# Engineering an antibody Fv against a DnaJ-like protein from Nonomuraea

Target sequence: MQRPATPVLDLYGVLGVERAASQDDIKKAYRRLARQLHPDINPSKEAEERFKKVTEAYAVLSDPSQRQLYDVTGRPPKPGRS

Starting Fv, with each chain numbered sequentially: VH: QVQLQESGPGLVKPSETLSLTCTVSGGSISSSNNLWGWIRQPPGKGLEWIGSIDYSGSTLYNPSLKSRVTISVDTSKNQFSLKMNSMTAADTAVYYCAREPVLYTVNDGSILFLGFHYWGQGTLVTVSS VL: QSALTQPPSVSGAPGQRVAISCTGSSANIGAGNDVHWYQQLPRTAPKLLIYGNDMRRSGVPDRFSGSQSGTSASLVITGLQPEDEADYFCQSWDNSLGAAVFGTGTKVTVL

The two are predicted to dock like this:
């Protein structure tokens, strides 16, 4: 039995940009969403949850190396932290 | 609801130092999502930004005032403060503290300034002998 | 010499439309820095109306709207009401100065 696939959140879809978007377009999309969803402007729980996903998508797509890995694998890479 | 309140003397003698404190309630000075600012308005005139500070103590100053201004933050008291040296009659103004939501963009270090959403009521500071 | 220039005054009758310009430069509005608009009633603190060029703050009536084009911005008040009589200031960031800059201010008079 195949379960329906849980929707994998497309990072480009989270930011509302095309897969071919430039780095400038990605930055502009992030800033547009921040004007709507910033936690100190929009305190709703829905906005908080959405802005977390937006910030995570931006962290991957704004880094050209992480973006390239995401485009190839279809999965968000783990951040190069610590 | 976030509220800001200015406190300090209403009268300062020429050449002396102004010291004002802004007390924040209904929210916390503990987040990188905001700048905490001081803005002044001489009677009958426009608004002038003095400077802003974040929770970590990092500051931005109006270059025209920077040589005599110090802004500081005390997160344990949920307060931030303004000191302005060498006061003159031209510094007579209503002084406001305010909170400005911001977004730091990680890859180029730029700041998105989202406007001053919360203001204190203002305190008149008169510089007179 | 202000970085953001506004007309000193504008007026309109109740129900009319008024517009307030905010003229900047390539160092501020023209650099893509957002414009914010504040209303200041007499003897009160400024109140943010519009941020991010065109975002209306919660609780602000929809008769207030903002726009930006090139190096300039505009605040429009439709359906002008007596309580709209106030001073209005635009505000942005100036990259050349490294400072927040406020416009010169506009007094709106309701006739």
């Amino acid at each position: 039995m195949q379960r329906p696939a849980t929707p994998v959140l497309d990072l480009y879809g989270v930011l509302g940009v095309e897969r071919a978007a430039s780095q400038d377009d990605i930055k502009k999309a992030y800033r547009r969403l921040a004007r709507q969803l910033h936690p100190d402007i929009n305190p709703s729980k829905e906005a908080e949850e959405r802005f977390k996903k937006v910030t995570e998508a931006y962290a991957v797509l704004s880094d050209p190396s992480q973006r390239q890995l995401y485009d190839v694998t279809g999965r968000p890479p783990k951040p190069g932290r610590s | 609801q976030v509220q800001l309140q200015e406190s300090g003397p209403g009268l300062v003698k020429p050449s002396e130092t102004l010291s004002l404190t802004c007390t924040v309630s209904g929210g916390s000075i503990s987040s990188s999502n905001n700048l905490w600012g001081w803005i002044r308005q001489p009677p009958g005139k426009g608004l002038e930004w003095i400077g802003s500070i974040d929770y970590s103590g990092s500051t931005l100053y109006n270059p025209s005032l920077k040589s005599r201004v110090t802004i500081s933050v005390d997160t344990s008291k949920n307060q931030f403060s303004l000191k302005m040296n060498s006061m003159t009659a031209a510094d007579t103004a209503v002084y406001y503290c305010a909170r400005e939501p911001v977004l730091y963009t990680v890859n180029d270090g730029s700041i998105l300034f989202l406007g001053f959403h919360y203001w204190g009521q203002g305190t008149l500071v008169t510089v007179s002998s | 010499q202000s970085a953001l220039t506004q007309p000193p005054s504008v007026s309109g009758a109740p129900g009319q439309r008024v517009a307030i310009s905010c003229t900047g430069s390539s160092a501020n509005i023209g650099a893509g820095n957002d414009v914010h608009w504040y209303q200041q009633l007499p003897r009160t603190a400024p109140k943010l109306l519009i941020y991010g060029n065109d975002m209306r703050r919660s609780g602000v009536p929809d008769r207030f709207s903002g726009s930006q084009s090139g190096t300039s911005a505009s605040l429009v008040i439709t359906g002008l009401q007596p309580e709209d009589e106030a001073d209005y200031f635009c505000q942005s960031w100036d990259n050349s100065l490294g400072a927040a800059v406020f416009g010169t201010g506009t007094k709106v008079t309701v006739l």

All structures and binding effects described here were computed rather than measured.

## Round 1

The first change was VH p.Leu103Val, in CDR-H3, where leucine lay against target Tyr30, Ala34 and Phe51. Relative to the starting design, it strengthened the predicted interaction and was carried forward. Valine retained only Tyr30, VH Val106 reached target Ala59, and VH Ser110 lost its hydrogen bond to target Arg31. A shorter hydrophobic side chain may have let the loop settle differently, but the contacts alone did not explain the gain.

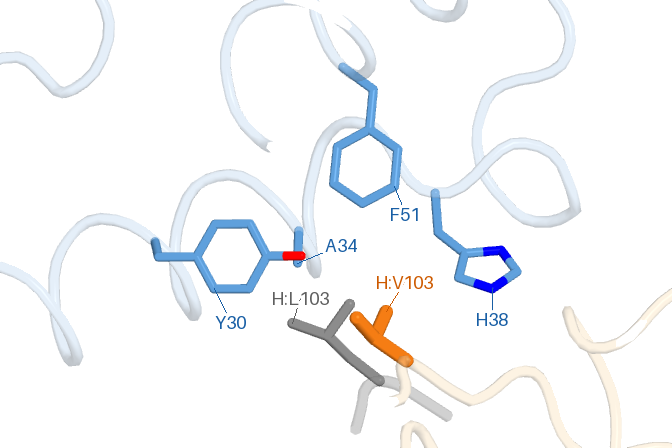
VH p.Leu103Val, with the old side chain gray, the new one orange, and target Tyr30, Ala34, His38 and Phe51 blue. In every panel, a dashed line is a polar contact in that particular model; the description keeps to bonds found in a majority of the models.

## Round 2

VH p.Asn107Tyr was combined with VL p.Gly52Tyr and p.Met55Glu. Asn107 had hydrogen-bonded to target Ser62 and the Ala59 backbone, Gly52 had grazed target Arg35, and Met55 had contacted Arg35 and Gln36. The predicted annotation was strongly affinity-reducing, and the set was dropped. No reliable binding geometry emerged, and no single change could be blamed.

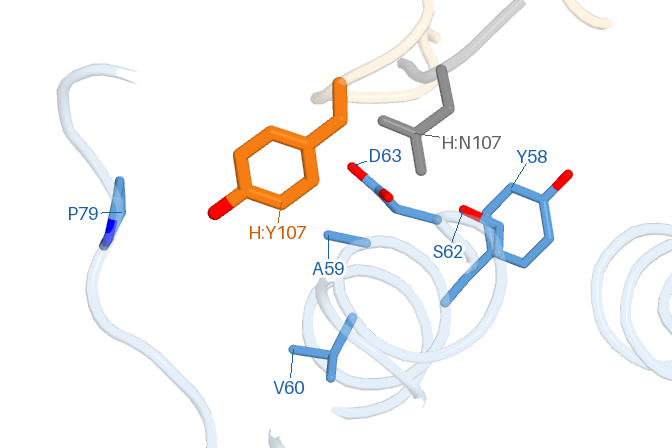
VH p.Asn107Tyr near target Tyr58, Ala59, Ser62 and Asp63.

## Round 3

VH p.Asn34Lys and p.Pro101Trp accompanied VL p.Gly52Trp. Asn34 had hydrogen-bonded to target Asp40, Pro101 had rested on target His38, Asp40 and Ile41, and Gly52 had bordered Arg35. The predicted effect was much weaker binding, so none was kept. The complex could not be modelled with confidence, possibly because all three replacements demanded more room.

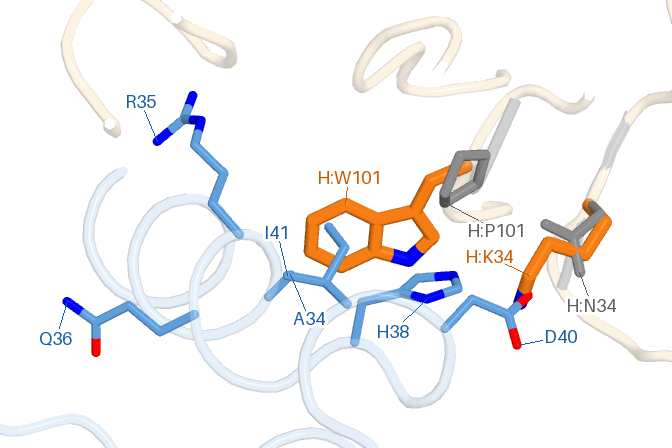
VH p.Pro101Trp and p.Asn34Lys overlaid on the earlier pose, near target His38, Asp40 and Ile41.

## Round 4

This round combined VH p.Asn33Tyr, p.Pro101Leu and p.Val103Thr. Asn33, in CDR-H1, had touched target His38 and made a backbone hydrogen bond to it. Pro101 had met the same target loop, and Val103 had met target Tyr30. So changed, the binder was expected to bind far less strongly and was discarded. Its placement was too uncertain to suggest a cause.

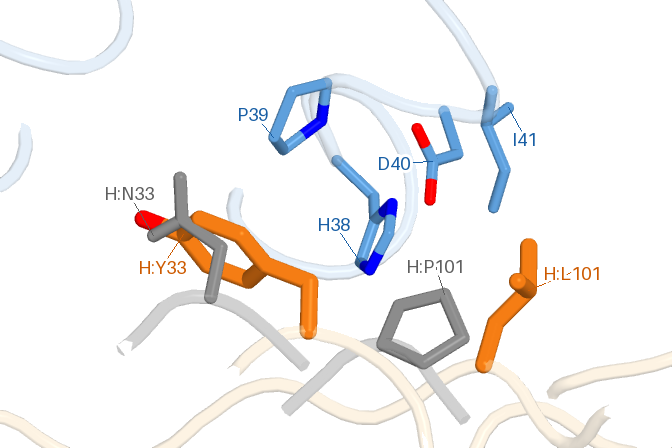
VH p.Pro101Leu and p.Asn33Tyr beside target His38, Pro39, Asp40 and Ile41.

## Round 5

VL p.Gly52Val alone replaced the CDR-L2 glycine at the edge of target Arg35. Our calculations indicated that it strongly disfavored complex formation, and glycine stayed. No dependable pose was found. The site may have lacked space for a side chain, or required a backbone conformation that glycine adopts most easily.

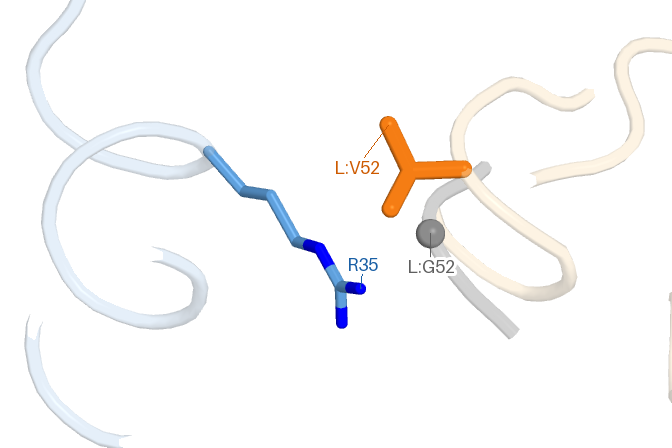
VL p.Gly52Val beside target Arg35.

## Round 6

VH p.Val103Thr and p.Asp108Val were joined by VL p.Asp34Pro. Val103 had contacted target Tyr30, while Asp108 and Asp34 had formed salt bridges with target Lys27 and Arg35, respectively. Against the best design so far, the predicted interaction was much weaker, and the set was rejected. The binding mode was unresolved, although removing two acids facing a basic helix was a plausible contributor.

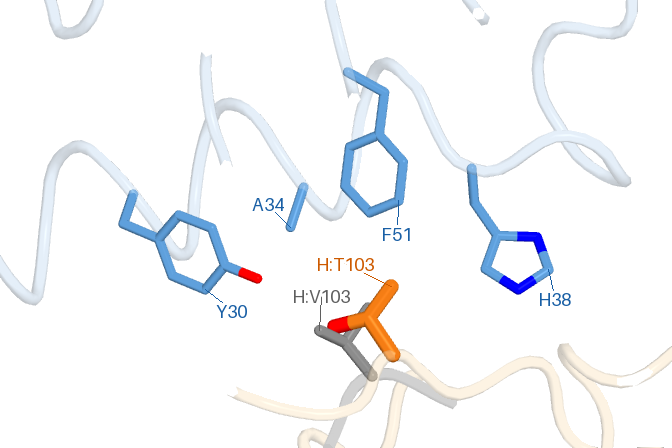
VH p.Val103Thr near target Tyr30, Ala34, His38 and Phe51.

## Round 7

VH p.Val106Pro altered a CDR-H3 residue that had touched only target Ala59. Its computed annotation was affinity-enhancing, and it entered the best design so far. Proline contacted target Tyr30 and Tyr58 as well as Ala59. VH Val103 gained target Phe51 and VH Thr105 gained Tyr58, while VH Pro101 lost Asp40. The ring probably stiffened the loop in a shape suited to this aromatic surface.

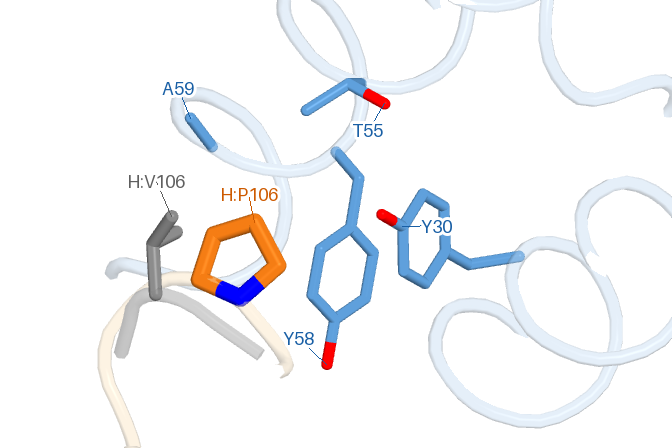
VH p.Val106Pro among target Tyr30, Thr55, Tyr58 and Ala59.

## Round 8

VL p.Asn33Asp placed an acid at a CDR-L1 position with no consistent target contact. Binding was predicted to become neither stronger nor weaker, so asparagine remained. Aspartate only brushed target Arg31, apparently too loosely to form a useful ion pair, and VL Met55 lost target Gln36.

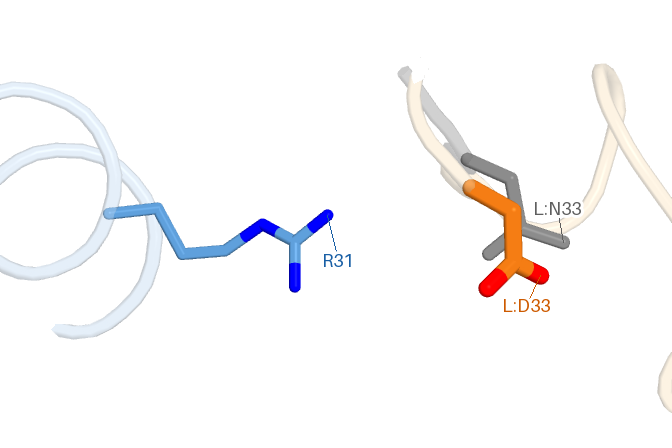
VL p.Asn33Asp near target Arg31.

## Round 9

VH p.Pro101Leu and p.Leu112Trp were tested with VL p.Met55Glu. Pro101 had contacted target His38 and Ile41, Leu112 had lain on target Arg31, and Met55 on Arg35 and Gln36. With these changes, the binder was expected to bind less strongly, and they were set aside.

Leucine added target Asp40, tryptophan spread across target Lys27, Tyr30, Arg31 and Tyr58, and VL Glu55 and Asp54 both paired with target Arg32. However, VH Thr105 lost both target tyrosines, and VH Asp108 lost its salt bridge to Lys27. Tryptophan may have displaced these neighbors, though its effect was not isolated.

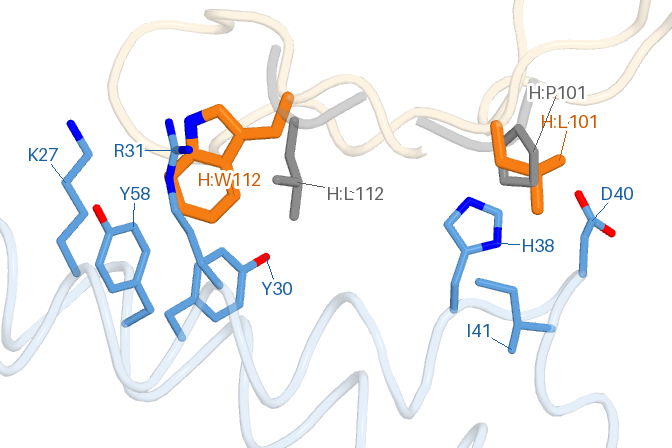
VH p.Leu112Trp and p.Pro101Leu with target Lys27, Tyr30, Arg31, His38, Asp40, Ile41 and Tyr58.

## Round 10

VL p.Gly52Tyr was next made by itself, at the glycine skirting target Arg35. Calculations indicated that it greatly disfavored the complex, and it was not retained. As with valine, no credible pose resulted, again suggesting a need for glycine's size or flexibility. This change could by itself have accounted for the round 2 result.

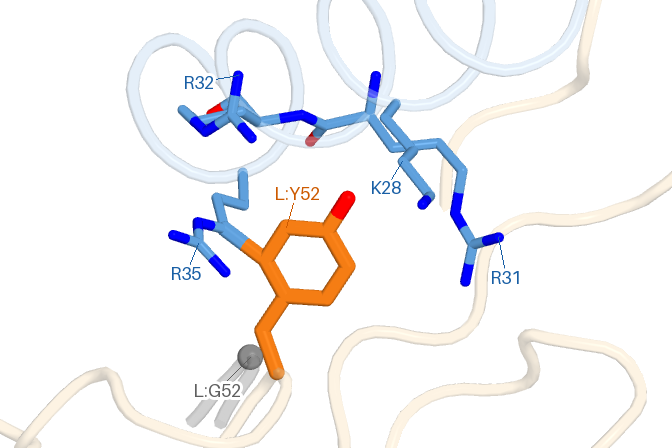
VL p.Gly52Tyr near target Lys28, Arg31, Arg32 and Arg35.

## Round 11

VH p.Asn33Gly, p.Pro101Ala and p.Pro106Ile were combined. Asn33 had engaged target His38, Pro101 had touched His38 and Ile41, and Pro106 had covered target Tyr30, Tyr58 and Ala59. Compared with the best design so far, the modelled interaction was far weaker, and the set was dropped. Glycine kept only the backbone hydrogen bond, alanine exchanged Ile41 for Asp40, and isoleucine made no lasting contact. Reduced packing at both patches probably contributed.

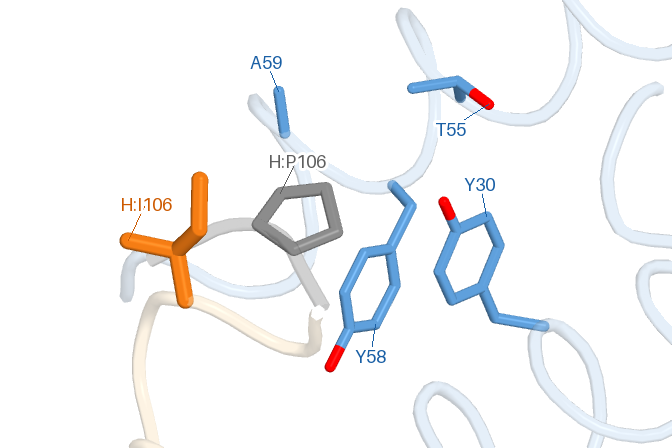
VH p.Pro106Ile near target Tyr30, Thr55, Tyr58 and Ala59.

## Round 12

VH p.Asn33Tyr alone replaced the asparagine against target His38. The predicted annotation was affinity-neutral, and the change was not adopted. Tyrosine preserved the His38 interactions and reached target Pro39 and Phe51, while VH Pro101 regained target Asp40. An aromatic ring evidently fitted, but the added contacts brought no clear benefit.

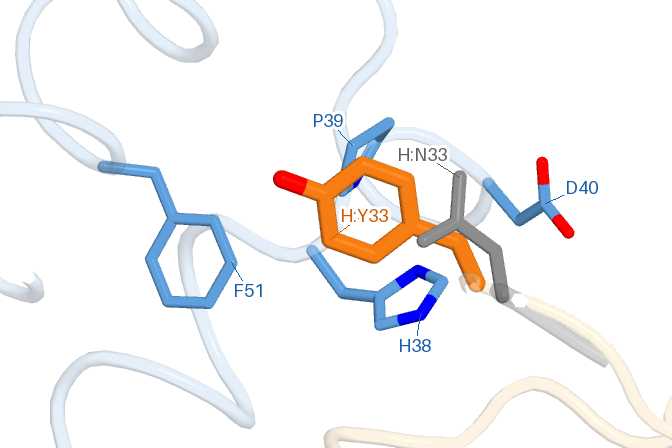
VH p.Asn33Tyr with target His38, Pro39, Asp40 and Phe51.

## Round 13

VH p.Val103Thr was now tested singly, where valine lay against target Tyr30 and Phe51. The predicted effect was weaker binding, so valine stayed. Threonine held Phe51 but lost Tyr30, although VH Pro101 picked up target Asp40. Because the two side chains are similar in shape, the loss probably reflected placing a hydroxyl in a hydrophobic site.

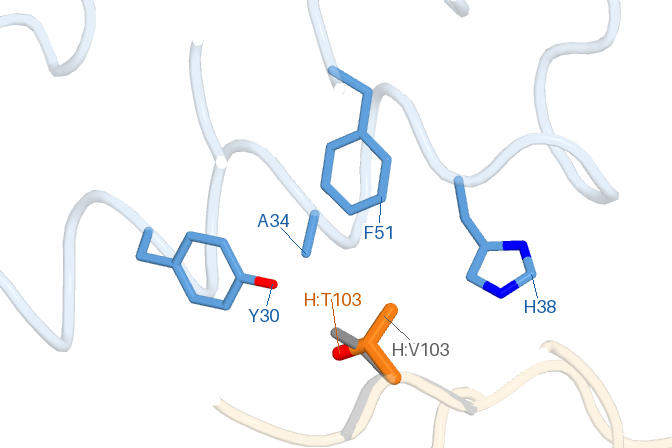
VH p.Val103Thr beside target Tyr30, Ala34, His38 and Phe51.

## Round 14

VH p.Asp108Tyr accompanied VL p.Asp34Gly and p.Tyr51Val. The aspartates had paired with target Lys27 and Arg35, respectively. Tyr51, a framework residue, had contacted target Arg35 and Ile41 and hydrogen-bonded to the Arg35 backbone. Changed in this way, the binder was predicted to bind much less strongly and was rejected.

Both salt bridges disappeared, and valine kept only Ile41. VH Asn33 and Asn34 also lost their hold on target His38 and Asp40. New hydrogen bonds from VL Gly32 and Asn33 to target Arg35 and Arg31 apparently could not compensate.

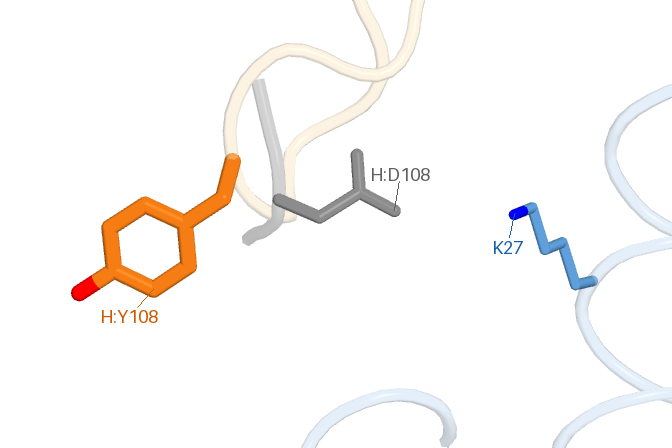
VH p.Asp108Tyr near target Lys27.

## Round 15

VH p.Asn33Phe, p.Pro101Leu and p.Thr105Ile were made together. Asn33 had engaged target His38, Pro101 had touched His38 and Ile41, and Thr105 had met target Tyr30 and Tyr58. Our calculations indicated that the set favored complex formation, and it became part of the best design so far.

Phenylalanine kept the His38 interactions and added target Pro39 and Phe51, leucine added Asp40, and isoleucine retained both tyrosines. VH Leu114 lost Ile41. Greater burial of nonpolar surface was a plausible explanation, but no single change could be credited.

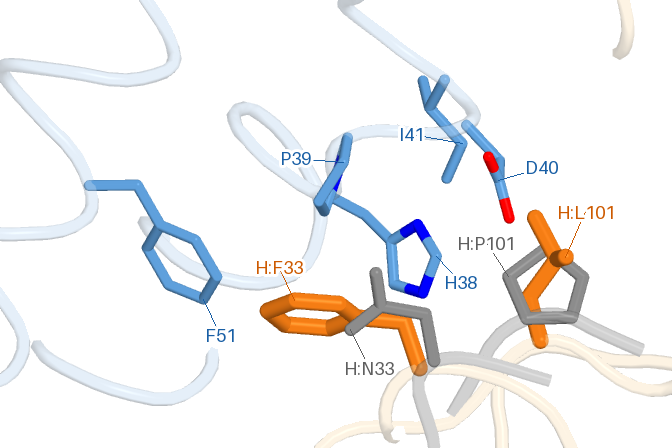
VH p.Asn33Phe and p.Pro101Leu with target His38, Pro39, Asp40, Ile41 and Phe51.

## Round 16

VH p.Asn107Asp introduced a charge where asparagine had hydrogen-bonded to target Ser62 and the Ala59 backbone. Relative to the best design so far, it weakened the predicted interaction and was not kept. Aspartate bonded to target Tyr58 instead and merely rested against Ser62. It probably lacked the donor needed for the backbone carbonyl, and nearby target Asp63 may have repelled it.

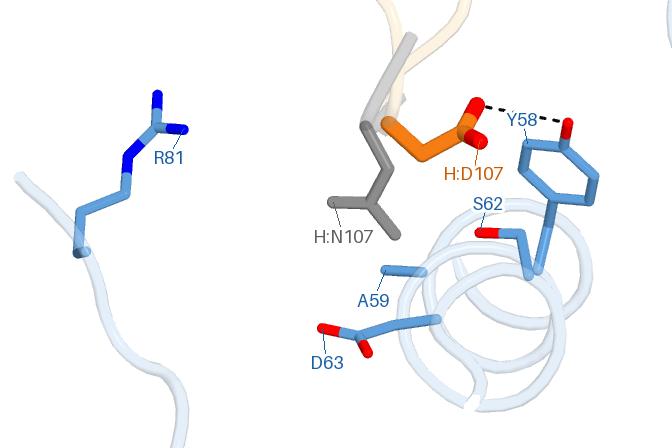
VH p.Asn107Asp among target Tyr58, Ala59, Ser62, Asp63 and Arg81.

## Round 17

VL p.Asn95Asp changed a CDR-L3 residue that made no regular target contact. Its computed annotation was affinity-neutral, and asparagine remained. Aspartate likewise found no partner, presumably lying too far from the target to matter.

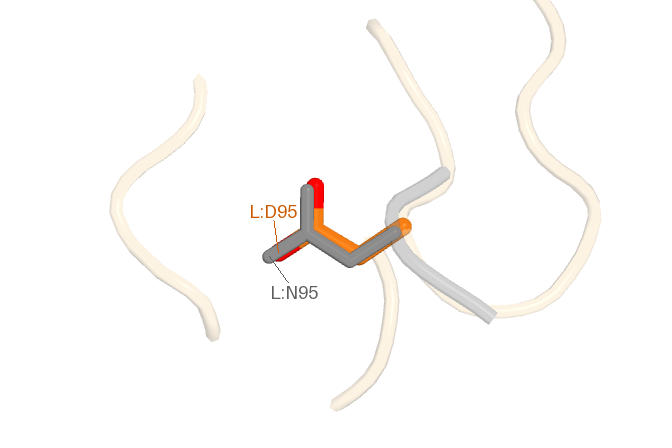
VL p.Asn95Asp, with no target residue close enough to be drawn.

## The final design and the target's preferences

The best design overall came from round 15 and carried VH p.Asn33Phe, p.Pro101Leu, p.Leu103Val, p.Thr105Ile and p.Val106Pro. It was predicted to bind far better than the starting Fv, with a confidently modelled interface.

Final sequences: VH: QVQLQESGPGLVKPSETLSLTCTVSGGSISSSFNLWGWIRQPPGKGLEWIGSIDYSGSTLYNPSLKSRVTISVDTSKNQFSLKMNSMTAADTAVYYCARELVVYIPNDGSILFLGFHYWGQGTLVTVSS VL: QSALTQPPSVSGAPGQRVAISCTGSSANIGAGNDVHWYQQLPRTAPKLLIYGNDMRRSGVPDRFSGSQSGTSASLVITGLQPEDEADYFCQSWDNSLGAAVFGTGTKVTVL

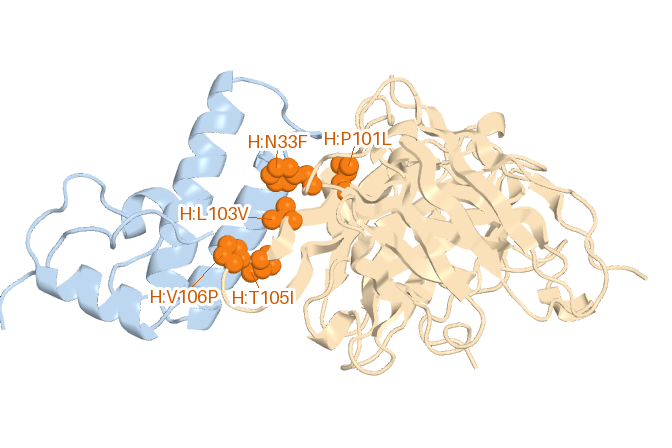
The final complex, with the target pale blue, the binder pale orange and the changed side chains as orange spheres.

The predictions favored compact nonpolar residues against target Tyr30, Phe51, Tyr58 and Ala59. Valine at VH 103 and proline at VH 106 each had direct support. Ile105 was favored only as part of a set with VH Phe33 and Leu101, which covered the target loop from His38 to Ile41.

Around this core, the favored design matched polar partners. VH Asn34 and Arg99 engaged target Asp40, and the VH 33 and 102 backbones bonded to His38. VH Asn107 supplied a neutral amide for Ala59 and Ser62. Acids at VH 108 and VL 34 met target Lys27 and the Arg31–Arg35 pair, respectively, although their removal was tested only in combinations.

The predictions argued against replacing VL Gly52 with larger residues, putting a hydroxyl at VH 103, or placing an acid at VH 107. Acids without a close partner offered no predicted gain, and extra contacts were no guarantee of improvement, especially when established ones were lost.